A helix-borne leucine, touched by both chains of an antibody Fv, marks this binding site on small ribosomal subunit protein bS6 from a Planctomycetota bacterium.

Target: MADLMPELRGDIEPKPRLYEGMFIVDINRVGTDDRSVKRAVHSLLEKHGAKVLVSTRWAEREFCYPIKKQTRGIYHLVYFECKPEKIAEIKRDCYLSGDILRVMMLRVKRVPDKVALPDGGSLELDKERTTI

Starting Fv: VH: DVQLQESGPSLVKPSQTLSLTCSVTGDSRPNVARSWIRKFPGNRLEYMGYVIDEGDAYYNPSLKSRISITRDTSKNQYYLDLNSVTTEDTATYYCANGMLDYWGQGTLVTVSA VL: DIVLTQSPATLSVTPGNSVSLSCRASQSVGYNLHWYQQKSHESPRLLIKYADIRESGIPSRFRGRGRGTRFRLSINSVETEDFGMYFCQQWFGEPTTFGGGTKLEIK

The two are predicted to dock like this:
């Protein structure tokens, strides 16, 4: 009998994978306090069944474009588990949101102990930063 | 400031296509979504769908294959087409930003013989 | 579709008093519940997003609360400009849906 691929039998569910997400949040729409930023980001992720493991401000930066007004934003770093098929839906919700200027998501193997900051320093990560 | 303005005919005959235009001014943001919503007599709101600047659209399943939402980003205009209308499609039609945080003034469309 | 049930359908209040409007979802929507105001001859205006985050420019007398299936919008010390329709909206599920509304009117 044919050696069936697990996906063809329909009895294998896609497994959640670990992602690093950088969410650039529009502070003019959301504000700058941690609770509001996390609510905007986490509601979008958790709607699609994502489990947030780490959620922290990475930076607050002013955008400069030579042709337009400057815009400030918060770079909010999240590590989360999510089924891969939900990533496209999360990106689409960012387009709808208007509160999220940009999102960049990469599949990763583990949550690192620390990450580099834009000024050359480092930020130590801990899972308790996901609380609103 | 962002402004959205709906335009189109106020009266449409049954079985025809209802066609509306949303003109957007004051929004130079890239990668935006625009939504269409309608409000029936009696205050019932129905979300119709959205289109993004890349051209992909979402449609409420309740409208099945009757609906098409498109855009012309060079004109900053967004279009609603609703085919095969009946008197039950009489409503005030609104365009809005993707998360419905800002709405146009709305336009009443009556479907009548 | 996720059904949102708003109550009461009409709420009469004397300006200066406080009120609370209810929205119940047919299934959990987490925090993905939003509140709109629509005054006569105006388009809907977003008041509260994600259950309890006020939109920019909304007076602090408006306060949302709730999670999951039960939500409330409170208006402390109602002002004459607050009369009109109030709608809740969920975007946890697709399609997004709206409640039937609560009319806030002068007593």
């Amino acid at each position: 009998m044919a050696d069936l691929m697990p996906e063809l039998r329909g009895d294998i569910e896609p497994k959640p994978r670990l992602y690093e997400g950088m969410f650039i949040v529009d502070i003019n729409r959301v504000g700058t306090d941690d609770r509001s930023v996390k609510r905007a980001v986490h509601s979008l992720l958790e709607k699609h069944g994502a489990k947030v493991l780490v959620s922290t401000r990475w930076a607050e930066r002013e955008f400069c474009y030579p042709i337009k007004k400057q815009t400030r934003g918060i770079y909010h770093l999240v590590y989360f588990e999510c089924k891969p098929e939900k990533i496209a839906e999360i990106k689409r919700d960012c387009y709808l949101s208007g509160d999220i200027l940009r999102v960049m998501m990469l599949r990763v193997k583990r949550v690192p102990d620390k990450v580099a900051l834009p000024d050359g320093g480092s930020l130590e990560l801990d899972k308790e930063r996901t609380t609103i | 400031d962002v402004q959205l303005q709906e335009s189109g005919p106020s009266l449409v005959k049954p079985s025809q296509t209802l066609s509306l235009t949303c003109s957007v001014t004051g929004d130079s943001r890239p990668n935006v979504a625009r939504s269409w919503i309608r409000k029936f007599p009696g205050n019932r709101l129905e979300y119709m769908g959205y289109v993004i600047d890349e051209g992909d659209a979402y449609y409420n399943p309740s409208l099945k294959s009757r609906i098409s939402i498109t855009r012309d980003t060079s004109k900053n205009q967004y279009y609603l087409d609703l085919n095969s209308v009946t008197t039950e499609d009489t409503a005030t039609y609104y365009c809005a930003n993707g998360m419905l945080d800002y709405w146009g003034q709305g336009t009443l469309v009556t479907v009548s013989a | 579709d996720i059904v949102l049930t708003q109550s009461p359908a009409t709420l009469s209040v004397t300006p200066g008093n406080s009120v609370s409007l209810s929205c119940r979802a047919s299934q959990s929507v987490g925090y993905n519940l939003h509140w709109y105001q629509q005054k006569s001859h105006e388009s809907p205006r977003l008041l509260i997003k994600y259950a309890d985050i006020r939109e920019s420019g909304i007076p602090s007398r408006f306060r949302g609360r709730g999670r999951g299936t039960r939500f409330r919008l409170s208006i402390n010390s109602v002002e004459t400009e607050d009369f009109g329709m109030y709608f809740c909206q969920q975007w946890f599920g697709e399609p997004t849906t709206f409640g039937g509304g609560t009319k806030l009117e002068i007593k």

All structures and outcomes here are computed rather than measured, so each verdict on binding is a prediction drawn from a modelled interface. H: and L: mark the binder's heavy and light chains, numbered sequentially rather than by an antibody scheme. Target residues, such as that leucine, L96, have no prefix. Each trial edits the working design, the best so far, and is compared with it.

What's the verdict on L:D52->W in CDR-L2?

Result: Unfavourable, with far weaker predicted binding. The aspartate forms salt bridges with R35 and R39 on a target helix, whereas the variant has no reliable pose. Tryptophan removes the negative charge and adds bulk, and either could hurt.

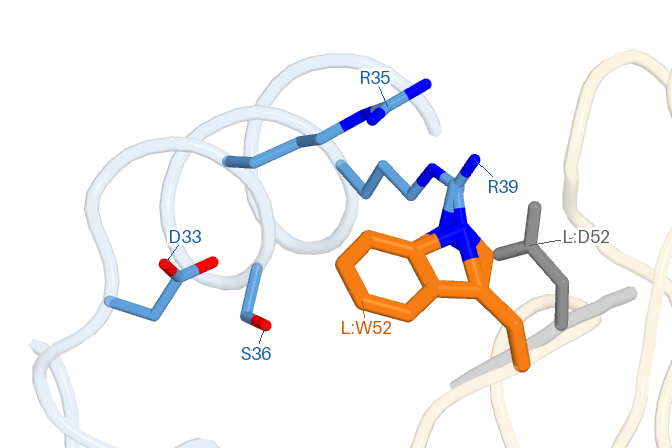
L:D52->W near R35, S36 and R39, with the old side chain gray, the new one orange and target residues blue. Throughout, dashed lines are the polar contacts of just the one model drawn; only those that persist from model to model count as bonds in the text.

Categorise H:D56->S in CDR-H2: affinity-enhancing, affinity-reducing or affinity-neutral?

Result: Affinity-neutral, as modelled. The aspartate only grazes R92, and serine makes no lasting contact, so this charge seems dispensable. A hydrogen bond from H:E54 to Y95 also disappears without evident cost.

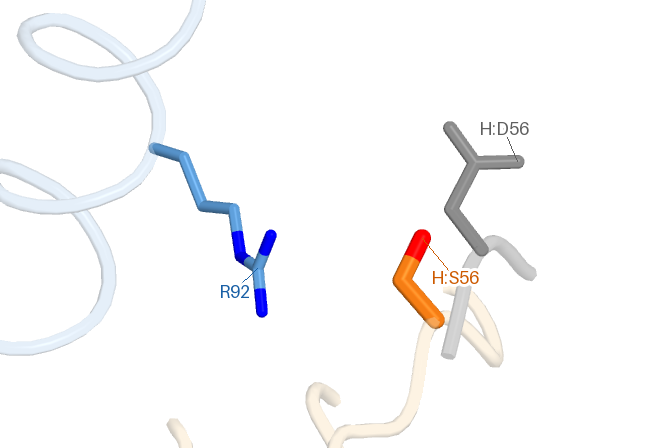
H:D56->S beside R92.

Is L:D52->Q expected to increase affinity for the target?

Result: No; a large decrease is expected. Glutamine can hydrogen-bond but cannot replace the salt bridges to R35 and R39, and no convincing complex emerges. Since a polar replacement fails as the aromatic one does, charge is probably what matters.

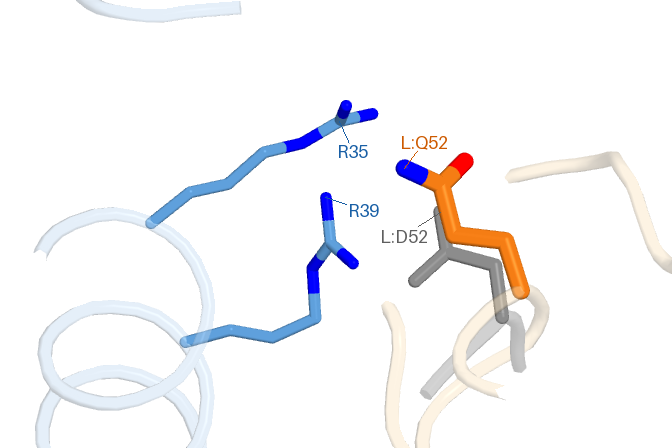
L:D52->Q with R35 and R39.

Do H:Y50->L, L:Y31->K, L:N32->R and L:F92->Y together weaken the interaction?

Result: Yes, the predicted interaction weakens greatly. Beforehand, H:Y50 rests against R92 and L96, L:Y31 against R39 and L:F92 against K47, while L:N32 skims S43 and K47. The variant cannot be placed with confidence. New positive charges facing R39 and K47 plausibly cause repulsion, but no single edit can be blamed.

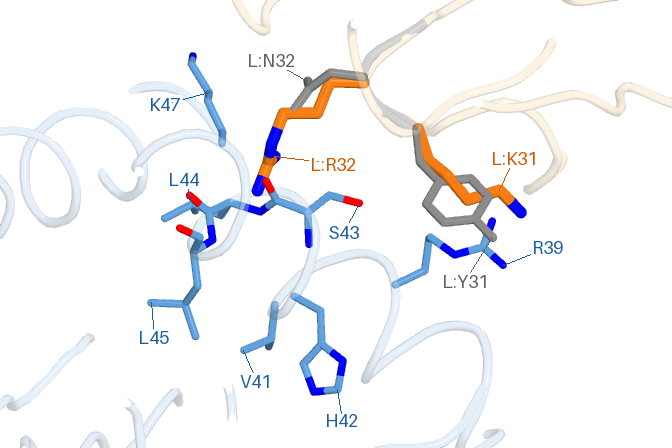
L:N32->R and L:Y31->K laid onto the earlier design's pose, near R39, S43 and K47.

Any binding benefit from H:N31->I in CDR-H1?

Result: No predicted benefit, and no harm. Asparagine leans on Y95, whereas isoleucine finds no steady partner. Elsewhere, H:R29 now meets the target's R29 and H:P30 meets K68 and K69, while L:Y50 loses its backbone hydrogen bond to R39. These changes may cancel out.

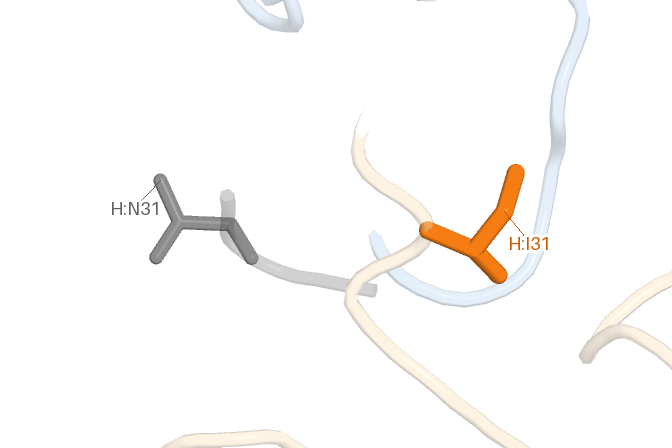
H:N31->I, with the old binder laid onto the new pose and no target residue close enough to draw.

What is the binding consequence of L:Y50->D in CDR-L2?

Result: Sharply reduced predicted binding. The tyrosine lies along R39, A40 and S43, and without it no dependable pose is found. Aspartate probably cannot cover that stretch of helix, however attractive an acid near R39 may look.

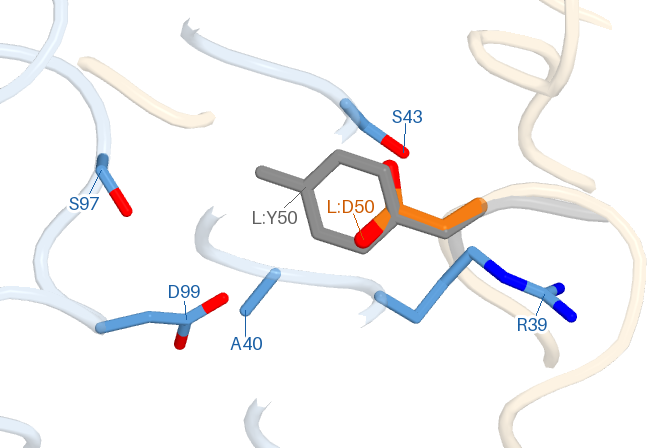
L:Y50->D laid onto the earlier design's pose, beside R39, A40 and S43.

What's the verdict on the framework edit L:K49->Y?

Result: Unfavourable, with much weaker computed binding. Despite sitting near the positive R29, the lysine hydrogen-bonds to its backbone and forms a salt bridge with D99. The tyrosine variant has no trustworthy pose, which suggests that those bonds outweigh the repulsion or that a ring fits poorly.

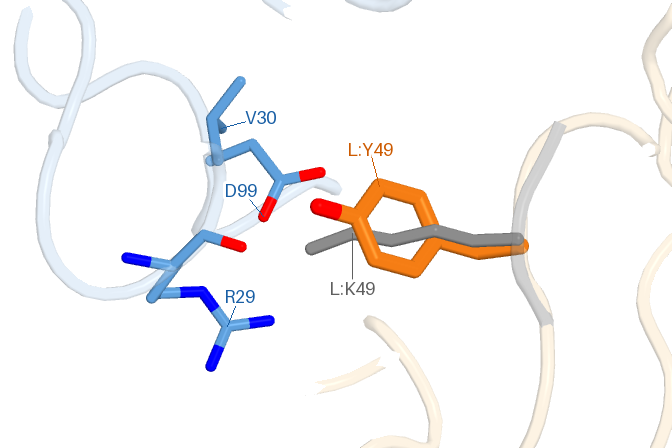
L:K49->Y laid onto the earlier design's pose, near R29, V30 and D99.

Is L:E55->D in CDR-L2 affinity-enhancing, affinity-reducing or affinity-neutral?

Result: Affinity-neutral in the prediction. Either acid only brushes R29, so side-chain length seems to matter little. The hydrogen bond from H:E54 to Y95 again drops out. The starting Fv remains the working design.

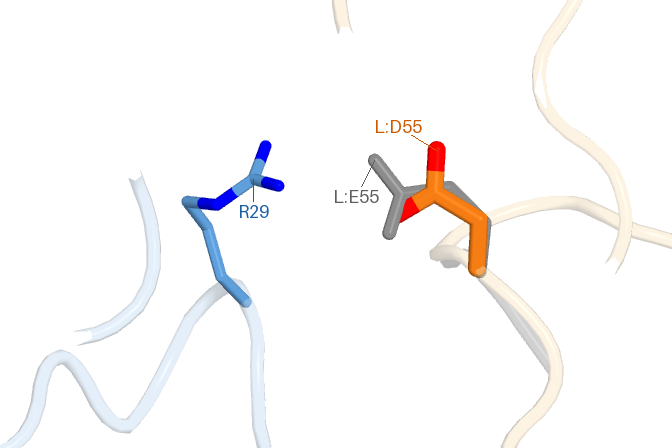
L:E55->D beside R29.

Is L:N32->L in CDR-L1 expected to increase affinity?

Result: Yes, an increase is expected. Asparagine hardly reaches S43 and K47, but leucine settles against both, probably because the carbon stretch of a lysine suits a nonpolar neighbour. L:Y50 also gains packing and a hydrogen bond with D99, while H:Y50 stops pressing on R92. The edit joins the working design.

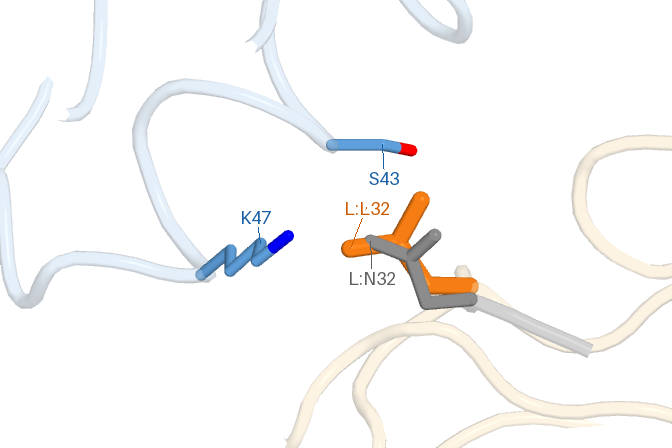
L:N32->L with S43 and K47.

Do H:Y50->M, L:K49->F, L:Y50->F and L:F92->D together weaken the interaction?

Result: Yes, severely, according to the model. The edits remove the L:K49 amine and L:Y50 hydroxyl that engage D99, along with the rings of H:Y50 on L96 and L:F92 on K47. No credible pose remains. Losing L:K49 is a suspect, given its earlier trial, but the effects cannot be separated.

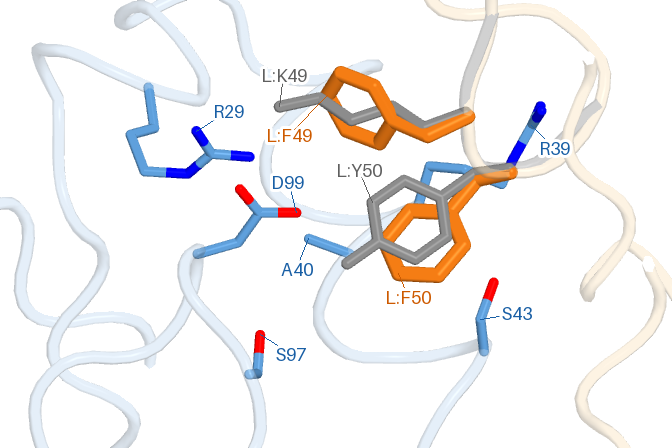
L:Y50->F and L:K49->F laid onto the earlier design's pose, near R29, R39 and D99.

Any binding benefit from L:Y31->F in CDR-L1?

Result: Neither benefit nor harm is predicted. Both rings lie against R39, so the hydroxyl appears to add little. The working design keeps tyrosine.

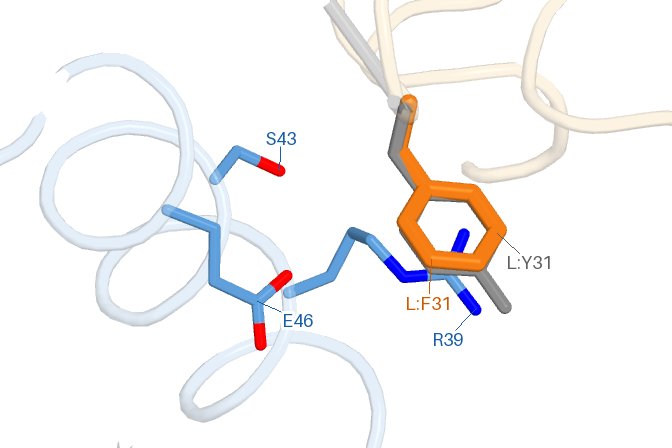
L:Y31->F with R39, S43 and E46.

How would you summarise the binding consequence of L:T96->F in CDR-L3?

Result: Enhanced predicted binding. Threonine has no consistent target contact, whereas phenylalanine reaches the target's L96, plausibly burying more of that hydrophobic side chain. H:A33 regains packing and H:M99 a backbone hydrogen bond with L96, H:Y50 returns to R92, and L:E94 no longer sits near the like-charged D93. L:Y50 loses its packing against D99. The edit is carried forward.

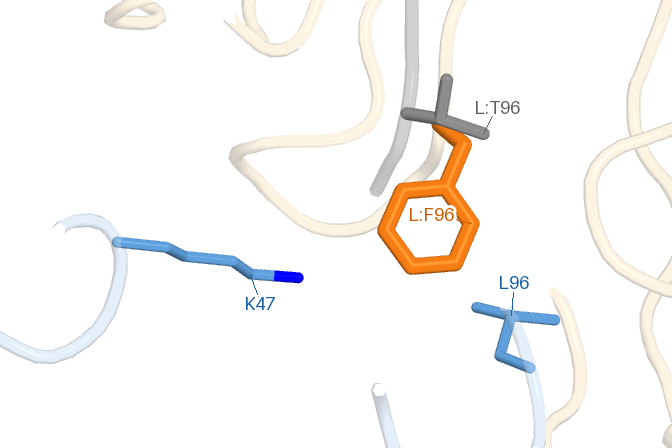
L:T96->F with the target's K47 and L96.

What's the verdict on L:Y31->F in this updated working design?

Result: Neutral; predicted binding is essentially unchanged. Phenylalanine again preserves the contact with R39, supporting the idea that the ring does the work. Tyrosine stays.

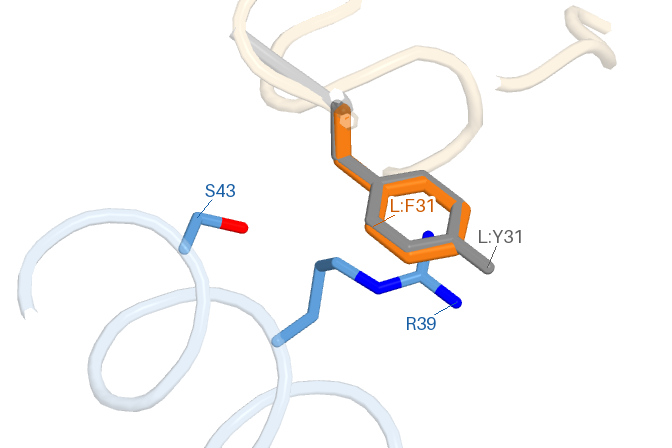
L:Y31->F beside R39 and S43.

Categorise H:M99->F in CDR-H3: affinity-enhancing, affinity-reducing or affinity-neutral?

Result: Affinity-neutral, as computed. Phenylalanine keeps methionine's contacts with L96 and S97 and also reaches L44, while L:Y50 regains packing against D99. However, H:Y50 leaves R92 and L:Y50 loses a hydrogen bond to S97, perhaps offsetting the gains. The working design is unchanged.

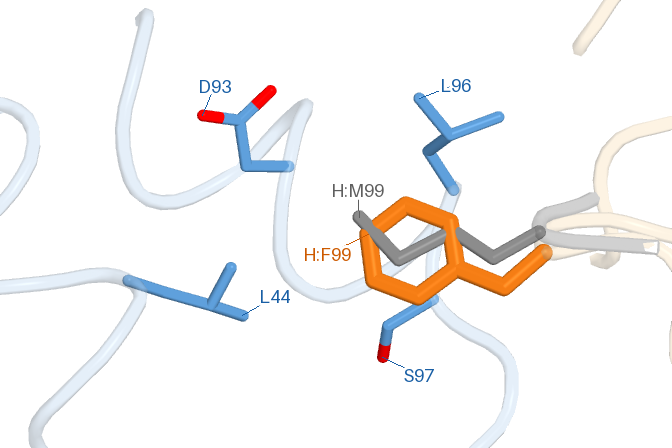
H:M99->F among L44, L96 and S97.

Is L:Y31->R expected to increase affinity?

Result: No; a decrease is expected. Arginine still lies against R39 but brings positive charge next to positive charge, which probably explains why it fares worse than either aromatic residue. H:Y50 also loses its packing against R92. The edit is dropped.

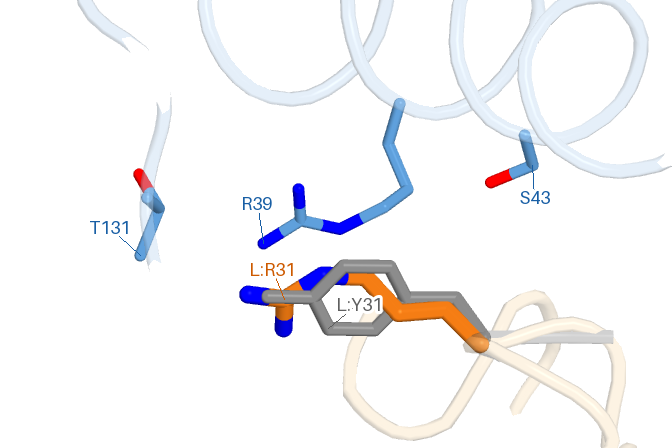
L:Y31->R near R39 and S43.

Do H:R29->N, H:V32->A, H:A33->G and H:M99->F together weaken the interaction?

Result: No, the modelled interaction tightens. H:R29 only grazes D26, G98 and L101, whereas asparagine hydrogen-bonds to the G98 backbone and rests on L101. H:V32 skims Y95, and alanine also lightly touches R29, L96 and G98. H:G33 gives up alanine's packing against L96 but bonds backbone to backbone with it, as well as with Y95. H:F99 reaches L44, and its backbone hydrogen bond moves from L96 to S97.

Nearby, H:D27 gains a salt bridge with R29, H:S28 a hydrogen bond with D26, and H:P30 contact with K68, although the links from L:K49 to D99 and L:Y50 to S97 are lost. Smaller side chains may let CDR-H1 lie closer to the target. No edit earns individual credit, and H:M99->F alone is predicted to be neutral. All four are kept.

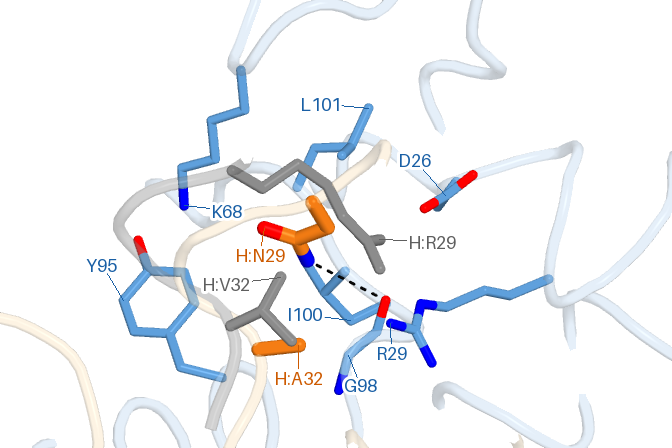
H:R29->N and H:V32->A near D26, Y95, G98 and L101, with the old binder laid onto the new pose.

The best design overall combines L:N32->L, L:T96->F, H:R29->N, H:V32->A, H:A33->G and H:M99->F. Its interface is confidently modelled, and it is predicted to bind far better than the starting Fv.

Final Fv: VH: DVQLQESGPSLVKPSQTLSLTCSVTGDSNPNAGRSWIRKFPGNRLEYMGYVIDEGDAYYNPSLKSRISITRDTSKNQYYLDLNSVTTEDTATYYCANGFLDYWGQGTLVTVSA VL: DIVLTQSPATLSVTPGNSVSLSCRASQSVGYLLHWYQQKSHESPRLLIKYADIRESGIPSRFRGRGRGTRFRLSINSVETEDFGMYFCQQWFGEPFTFGGGTKLEIK

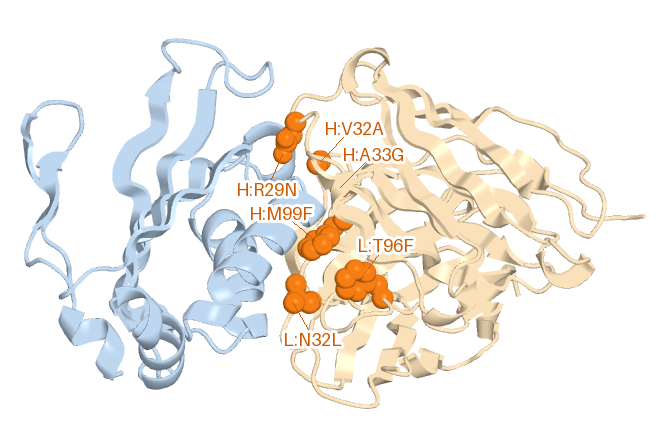
The whole final complex, with the target pale blue, the binder pale orange and side chains that differ from the start as orange spheres.

Along the basic stretch from R35 to K47, the predictions favour aspartate at L:52, tyrosine at L:50, an aromatic ring at L:31 and a nonpolar leucine at L:32. Beside the R29 backbone, they favour keeping lysine at L:49. Around L96 they favour hydrophobic cover, with L:F96 joining L:W91, H:Y50 and methionine or phenylalanine at H:99. Smaller CDR-H1 residues that approach the backbone from Y95 to G98 are supported only as a set, together with H:F99. The changes to avoid are neutralising L:D52, trading the L:Y50 ring for a short acid, making L:K49 aromatic and placing positive charge against R39.